# Reshaping a minibinder for chromophore lyase CpcS/CpeS

The target is chromophore lyase CpcS/CpeS from Cyanophyceae: MTIQEFLELCVGNWFSQRSSYHFEKQQAESHKSELTIEWLDSDHPQVIAWCQHYQIDSTSAIGGKKISWNNSLDWGQPKQIGSTIIVVIPDPNMPQMGQILRGTNNQNPPIVGRYSLGSDRALTLQLEENNHCLEERLWFASDNLRLRTSLIKSPHGFSQTAFYSEIRKLPPKEVA

The starting minibinder is: MTIEEIKAELEKALERYDEEDLEKALFAAFDLRDKLQEEGDEEGATELHKAIFKIFSKIPRRR

Co-folded model of the target and the binder:
Amino acid sequence: MTIQEFLELCVGNWFSQRSSYHFEKQQAESHKSELTIEWLDSDHPQVIAWCQHYQIDSTSAIGGKKISWNNSLDWGQPKQIGSTIIVVIPDPNMPQMGQILRGTNNQNPPIVGRYSLGSDRALTLQLEENNHCLEERLWFASDNLRLRTSLIKSPHGFSQTAFYSEIRKLPPKEVA
Amino acid sequence: MTIEEIKAELEKALERYDEEDLEKALFAAFDLRDKLQEEGDEEGATELHKAIFKIFSKIPRRR
């Protein structure tokens, strides 16, 4: 499986359930979200701008993903809507690994990280922000069932762990 | 279902690569998570989370 094939499989609409554990609070939480994952071509203005910020030739990027979420299905919780963008820049000699640029489209410069797509077909993302390391692993149990873990470490140990079950949503039937 | 029953069903579904049983086990896990939170059982909710996270941490070894 190539990195491009993996990223194409991510595109779509998903029902996401998350369990997280916060070490400082000693508290587990769960959340439900709808995700929309869209492809951004390498000539998209955001892909170009972020590559230029880091003096990267934007033709080195295969493109990007825009991940949008909302919690409308999570009854009794405050409304949360957000998005993130991830630009993917393969190593030209070893395209199963490379750089990612992650952020939002409005204010902060993106965070630089790395990806690795293993022979086990799991995608590992690694980023650092504010002395915290984020590691995320993603894999498909099927084309329609995506599983994910995330782990945040601080200099003092684990800060958060999370796991996700993400099920692809079929398009709604049109009502006559 | 108990935490131990969910762990067993999840491990079995993953070992067999059985998508339907995996979905059922994951829904059962999140249902139990919600029930434990409603009952105020923070220890049980934490135990469930850590058990499943550990299982997920080991799993994508097969094609």

All structures and binding effects here are computed predictions, untested by experiment.

## 1. Phe27→Thr + His49→Ile + Phe56→Leu

On the binder's second helix, Phe27 touches target Ile167. On its third, His49 hydrogen-bonds to target Ser19 and Thr161, and Phe56 rests against target Trp139, Leu147 and Phe163. After these mutations, does it bind more or less avidly?

Far less avidly, the prediction says, and no reliable pose emerges. Isoleucine cannot make histidine's hydrogen bonds, and losing both phenyl rings probably compounds the damage.

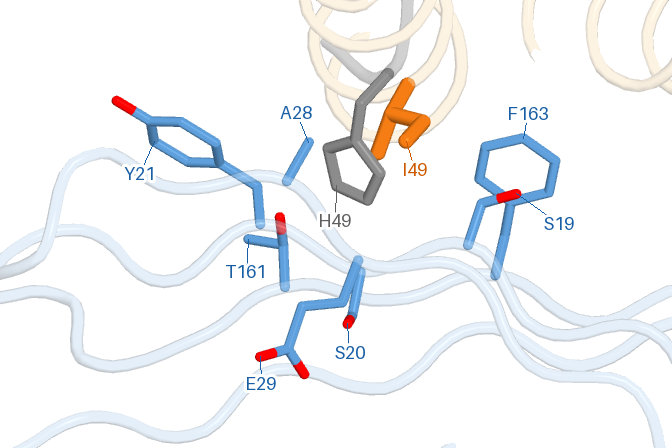
His49→Ile near target Ser19, Tyr21 and Thr161, with the old side chain gray, the new one orange and target residues blue. Only one of the repeated predictions is pictured each time, with dashes for its possible hydrogen bonds; the discussion ignores those that don't recur across predictions.

## 2. Glu19→Trp + Thr46→Met + Lys50→Gln + Phe53→Leu

Binder Glu19, on helix 2, hydrogen-bonds to target Ser142. Along helix 3, Thr46 and Lys50 touch target Tyr21, while Phe53 covers target Thr149, Thr161 and Ala162. Does this set raise binding?

It doesn't; predicted binding plunges. The model cannot place the binder convincingly, so no contacts point to a cause.

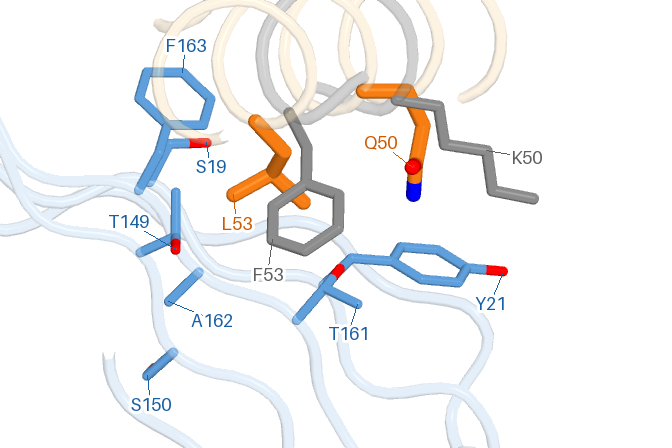
Phe53→Leu and Lys50→Gln, overlaid on the earlier pose, near target Tyr21, Thr149 and Thr161.

## 3. Leu26→Arg + Glu42→Tyr + Ile52→Met + Phe56→Ala

Binder Leu26 meets target Ser165, Glu42 grazes target Gln27, and Ile52 joins Phe56 against target Phe163. Do the mutations favor binding or disfavor it?

They strongly disfavor it in the model, leaving the pose uncertain. One plausible reason is that alanine cannot cover the hydrophobic patch under Phe56.

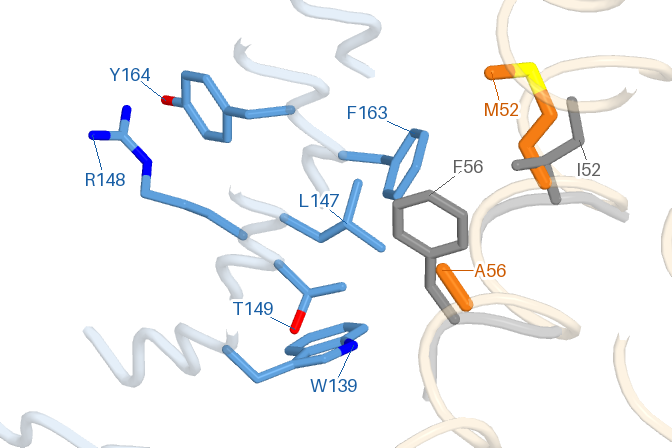
Phe56→Ala and Ile52→Met beside target Trp139, Leu147 and Phe163.

## 4. Glu19→Phe + Arg33→Asn + Pro60→Tyr

Binder Glu19 pairs with target Ser142, and Arg33 hydrogen-bonds to the backbone of target Ala28. Pro60, in the binder's tail, leans on target Ala122 and Trp139. Is the mutant's grip tighter or looser?

Much looser, by prediction. With no trustworthy pose, the three effects cannot be separated.

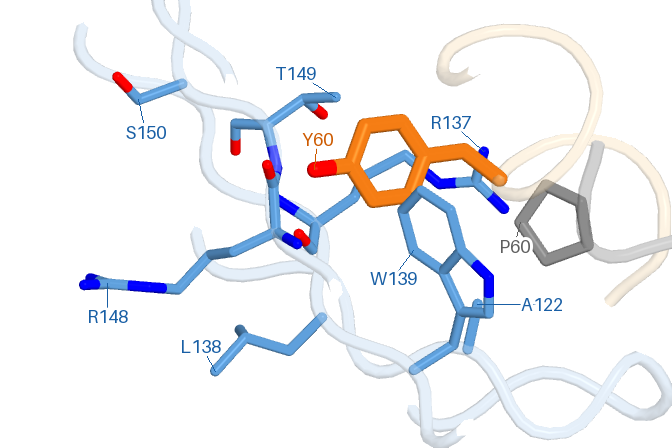
Pro60→Tyr, overlaid on the earlier pose, near target Ala122 and Trp139.

## 5. Leu26→Asn + Glu42→Tyr + Pro60→Ala

Binder Leu26 lies against target Ser165, Glu42 skims target Gln27, and Pro60 touches target Ala122 and Trp139. Does binding rise?

No, it is expected to fall steeply. Asn26 hydrogen-bonds to target Ser165, Tyr42 adds little, and Ala60 keeps only target Trp139. The binder also loses its packing against target Leu145 and Ile167, which may outweigh the new bond.

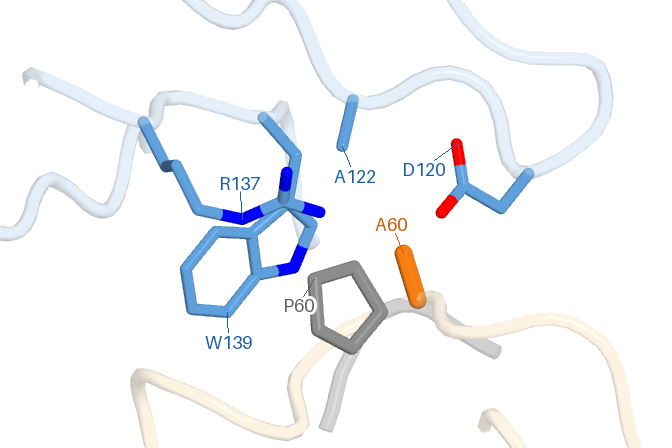
Pro60→Ala beside target Ala122 and Trp139.

## 6. Leu22→Phe + Leu26→Ser + Pro60→Glu

The two helix 2 leucines touch target Leu145 and Ser165 respectively, and binder Pro60 sits by target Trp139. Do these mutations help or hurt?

They hurt badly, according to the model. Phe22 shifts to target Ala141 and Leu147, Ser26 scarcely reaches the target, and Glu60 finds no lasting partner. Thinner packing is a possible explanation.

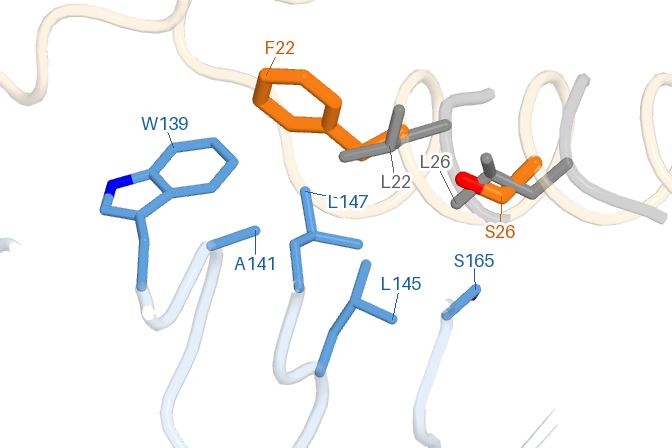
Leu22→Phe and Leu26→Ser near target Leu145, Leu147 and Ser165.

## 7. Glu23→Gln + Arg33→Met + Glu42→Gln + Arg61→Pro

Binder Glu23 touches target Ile167, and Arg33 bonds to the backbone of target Ala28. Glu42 and the tail's Arg61 only brush target Gln27 and Asp120 respectively. Does the mutant bind more or less avidly?

More avidly, the model suggests, and it becomes the current lead with all four mutations. Gln23 adds target Leu145, Met33 rests on target Ser30, and Gln42 takes over bonding to target Ala28. Pro61 settles against target Asp120, Arg121 and Trp139. A stiffer tail and less charge beside hydrophobic surface may both help, though no mutation can be credited alone.

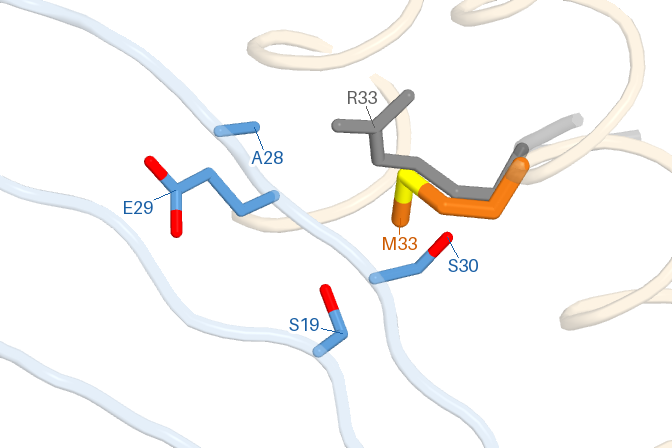
Arg33→Met beside target Ala28, Glu29 and Ser30.

## 8. Glu19→Leu + Phe30→Arg + Lys50→Ile

In the current lead, Phe30 on helix 2 spans target Gln17, Arg18, Ser19, Phe163 and Ser165. Binder Glu19 bonds to target Ser142, and Lys50 touches target Tyr21. Does this trio raise binding?

It doesn't; modeled binding drops sharply. Arg30 reaches only target Gln17 and Lys32, a like charge. Leu19 moves to target Ala141, and Ile50 loses touch. Giving up a flat ring across the target's strands is probably costly.

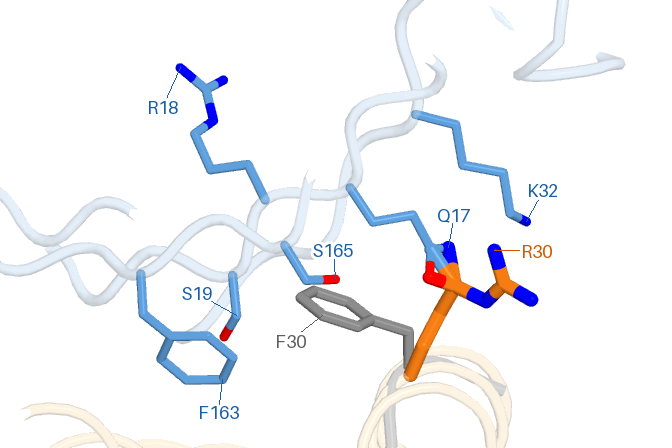
Phe30→Arg near target Gln17, Lys32 and Phe163.

## 9. Gln23→Leu + Phe30→Thr + Phe56→Tyr

Binder Gln23 touches target Leu145 and Ile167, while Phe30 and Phe56 both meet target Phe163. Is binding favored or disfavored?

Disfavored, in the prediction. Leu23 and Tyr56 keep their predecessors' contacts, and Tyr56 adds a hydrogen bond to the backbone of target Tyr164. Thr30 holds only target Gln17, making its short side chain the likeliest culprit.

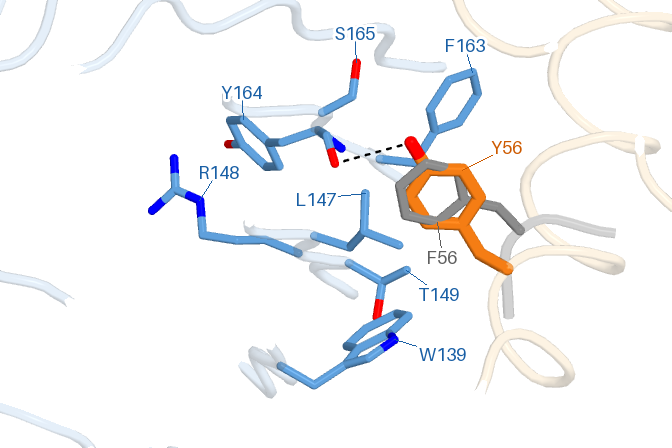
Phe56→Tyr among target Trp139, Leu147, Phe163 and Tyr164.

## 10. Glu19→Ala + Leu26→Tyr + Phe30→His

Binder Glu19 bonds to target Ser142, Leu26 now only grazes target Leu147 and Ser165, and Phe30 spreads from target Gln17 to Phe163. Is the mutant's hold stronger or weaker?

Far weaker, as computed. Yet Tyr26 packs more fully, and His30 hydrogen-bonds to target Ser19 and Ser165. Ala19 trades its bond for contact with target Ala141. The contacts don't readily explain so large a loss.

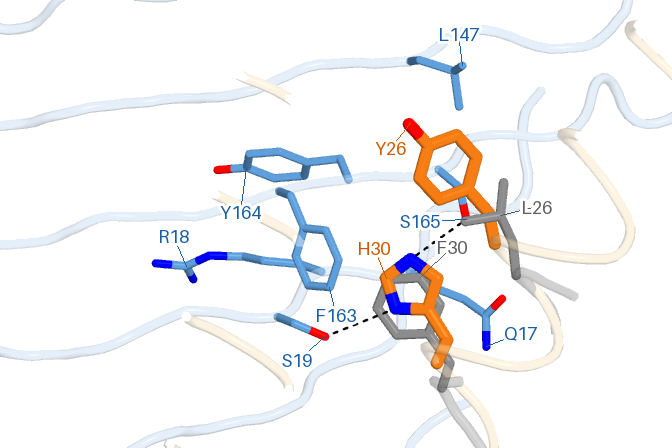
Phe30→His and Leu26→Tyr near target Ser19, Leu147 and Ser165.

## 11. Phe30→Tyr + Ile59→Gln + Pro60→Lys

Binder Phe30 lies across target Gln17 and Phe163. In the tail, Ile59 touches target Leu147 and bonds through its backbone to target Trp139, which Pro60 now just skims. Does binding go up?

It doesn't; predicted binding is about flat, so the current lead stays. Tyr30 keeps the ring's contacts and hydrogen-bonds to the backbone of target Gln17 and Phe163. Gln59 moves its backbone bond to target Arg137, and Lys60 has no steady partner. Position 30 seems to accept either six-membered aromatic ring.

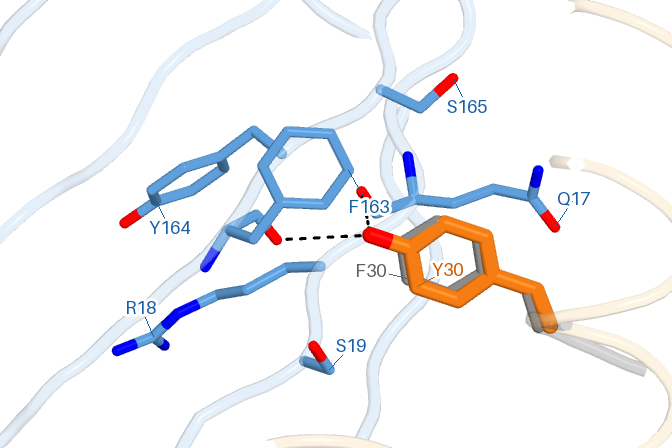
Phe30→Tyr beside target Gln17, Ser19 and Phe163.

## 12. Asp31→Asn + Ala45→Met + Phe53→Gly

Binder Asp31, on helix 2, has no stable target contact. On helix 3, Ala45 hardly reaches target Ala28, while Phe53 covers target Thr149, Leu151, Thr161, Ala162 and Phe163. Do the mutations favor binding or disfavor it?

They favor it, the model predicts, and all three join the current lead. Asn31 hydrogen-bonds to target Gln17, and the longer Met45 packs against target Ala28 and Glu29. Gly53 gives up nearly all the ring's contacts, and binder Glu19 loses its bond to target Ser142. The gains may outweigh these losses; glycine itself need not be helping.

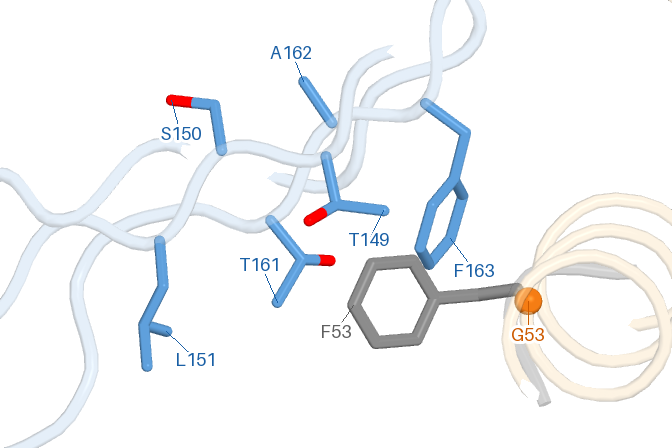
Phe53→Gly near target Thr149, Thr161 and Phe163.

## 13. Gln23→Glu + Gly53→Tyr + Arg62→Lys

Binder Gln23 touches target Leu145 and Ile167, and Gly53 grazes target Phe163. The tail's Arg62 forms a salt bridge with target Asp143 but sits near the like-charged target Arg121. Does the mutant bind more or less avidly?

Less avidly, by prediction. Tyr53 restores much of the ring packing, and Lys62 keeps the salt bridge. However, Glu23 pulls away from the hydrophobic pair, perhaps because of its charge, and binder Phe27 and Asn31 both lose target Gln17.

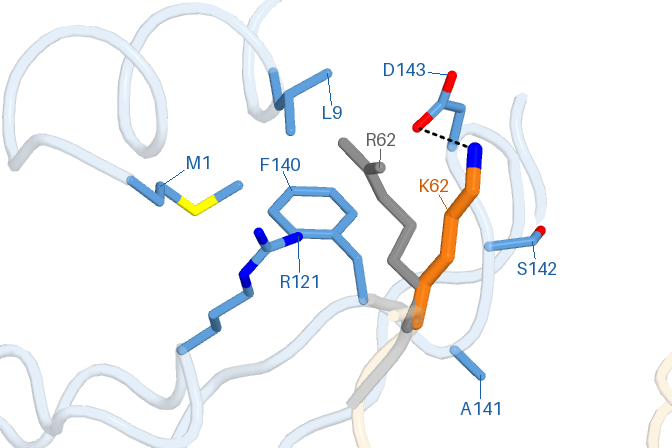
Arg62→Lys near target Arg121, Ser142 and Asp143.

## 14. Tyr17→Glu + Phe30→Lys + Asn31→Phe + Phe56→Leu

Tyr17, in a binder loop, brushes target Ala141. Binder Asn31 bonds to target Gln17, and Phe30 and Phe56 flank target Phe163. Does this combination raise binding?

No, computed binding falls a long way, and no dependable pose remains. Removing both broadly packed rings together is the probable reason.

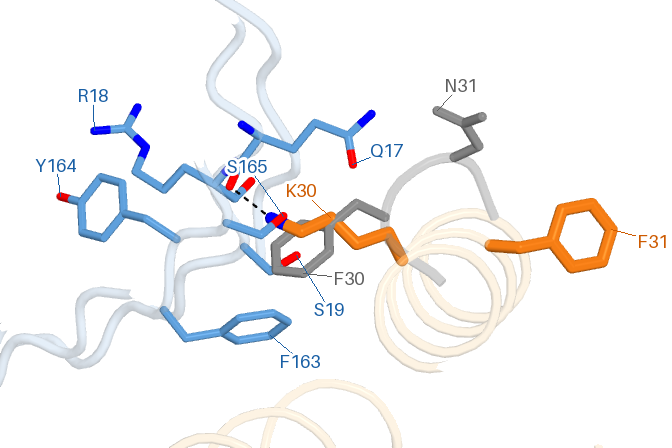
Phe30→Lys and Asn31→Phe near target Gln17, Ser19 and Phe163.

## 15. Leu22→Phe + Phe27→Tyr + Ile52→Val + Ile59→Val

Binder Leu22 skims target Ala141, and Phe27 rests on target Phe15 and Gln17. Ile52 and Ile59 touch target Phe163 and Leu147 respectively. Is binding helped or hindered?

Greatly hindered, the model says. Both valines keep their contacts and Phe22 gains target Leu145, but Tyr27 comes away from the target. Its hydroxyl may fit poorly there, though that hardly accounts for the size of the drop.

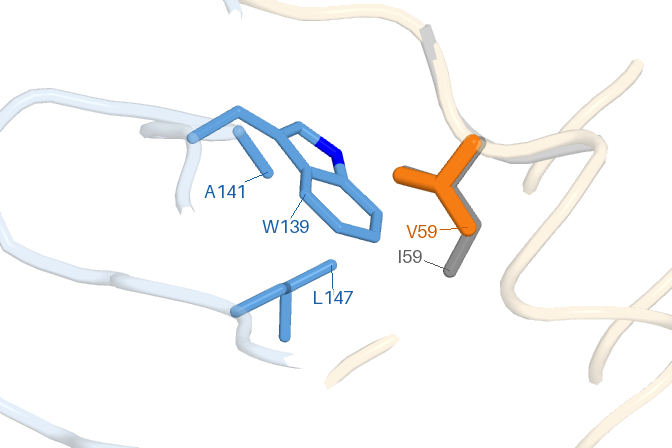
Ile59→Val beside target Trp139 and Leu147.

## 16. Leu22→Gln + Leu26→Asp + Gly53→Ser + Arg62→Lys

Binder Leu22, Leu26 and Gly53 only lightly touch the target, around its Ala141, Ser165 and Phe163 respectively. Arg62 pairs with target Asp143. Is the mutant more or less avid?

Less, the prediction indicates. Gln22 reaches target Leu145, Asp26 hydrogen-bonds to target Ser165, Ser53 meets target Phe163, and Lys62 keeps the salt bridge. But binder Phe30 loses target Phe163 and Asn31 loses its bond, so the new residues may unsettle helix 2.

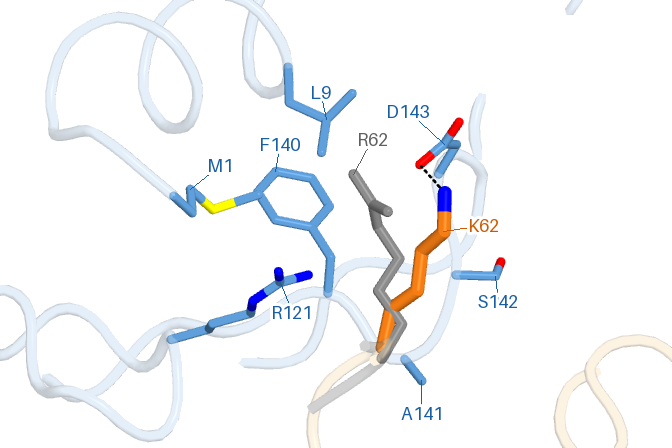
Arg62→Lys beside target Arg121, Phe140 and Asp143.

## What this target wants

The best design overall comes from trial 12, carries the mutations of trial 7 too, and has a confidently predicted interface: MTIEEIKAELEKALERYDEEDLQKALFAAFNLMDKLQEEGDQEGMTELHKAIGKIFSKIPPRR

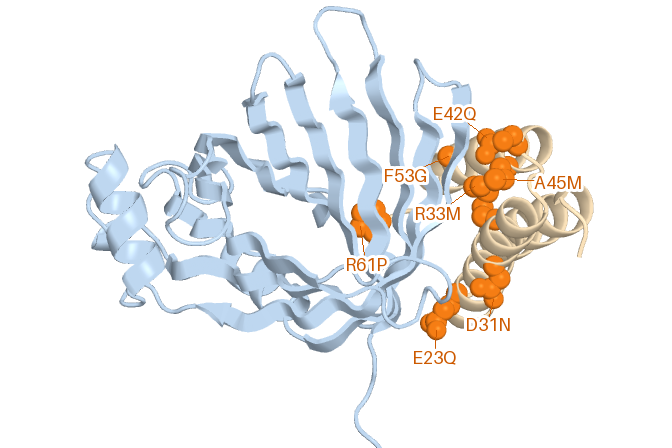
The final complex, with the target pale blue, the binder pale orange and the side chains that differ from the start as orange spheres.

Every trial combines mutations, so these preferences are inferences. The predictions favor phenylalanine or tyrosine at binder position 30 and phenylalanine at 56, together covering the strands around target Phe163. They also favor keeping binder His49 for its hydrogen bonds to target Ser19 and Thr161, supported by Phe27 and Ile52 packing against the target.

Around that core, the predictions favor uncharged side chains long enough to reach the target: the binder's Gln23, Asn31, Met33, Gln42 and Met45. In the binder's tail, Pro61 rests on target Trp139 and Arg62 pairs with target Asp143. Binder position 53 can do without a ring.

The predictions argue against small or charged residues at binder position 30, nonaromatic ones at 56 and hydrophobic ones at 19. Every variant replacing binder Leu22 or Leu26 also fares worse, even when it gains a hydrogen bond. New contacts seem to pay off only when the central packing survives.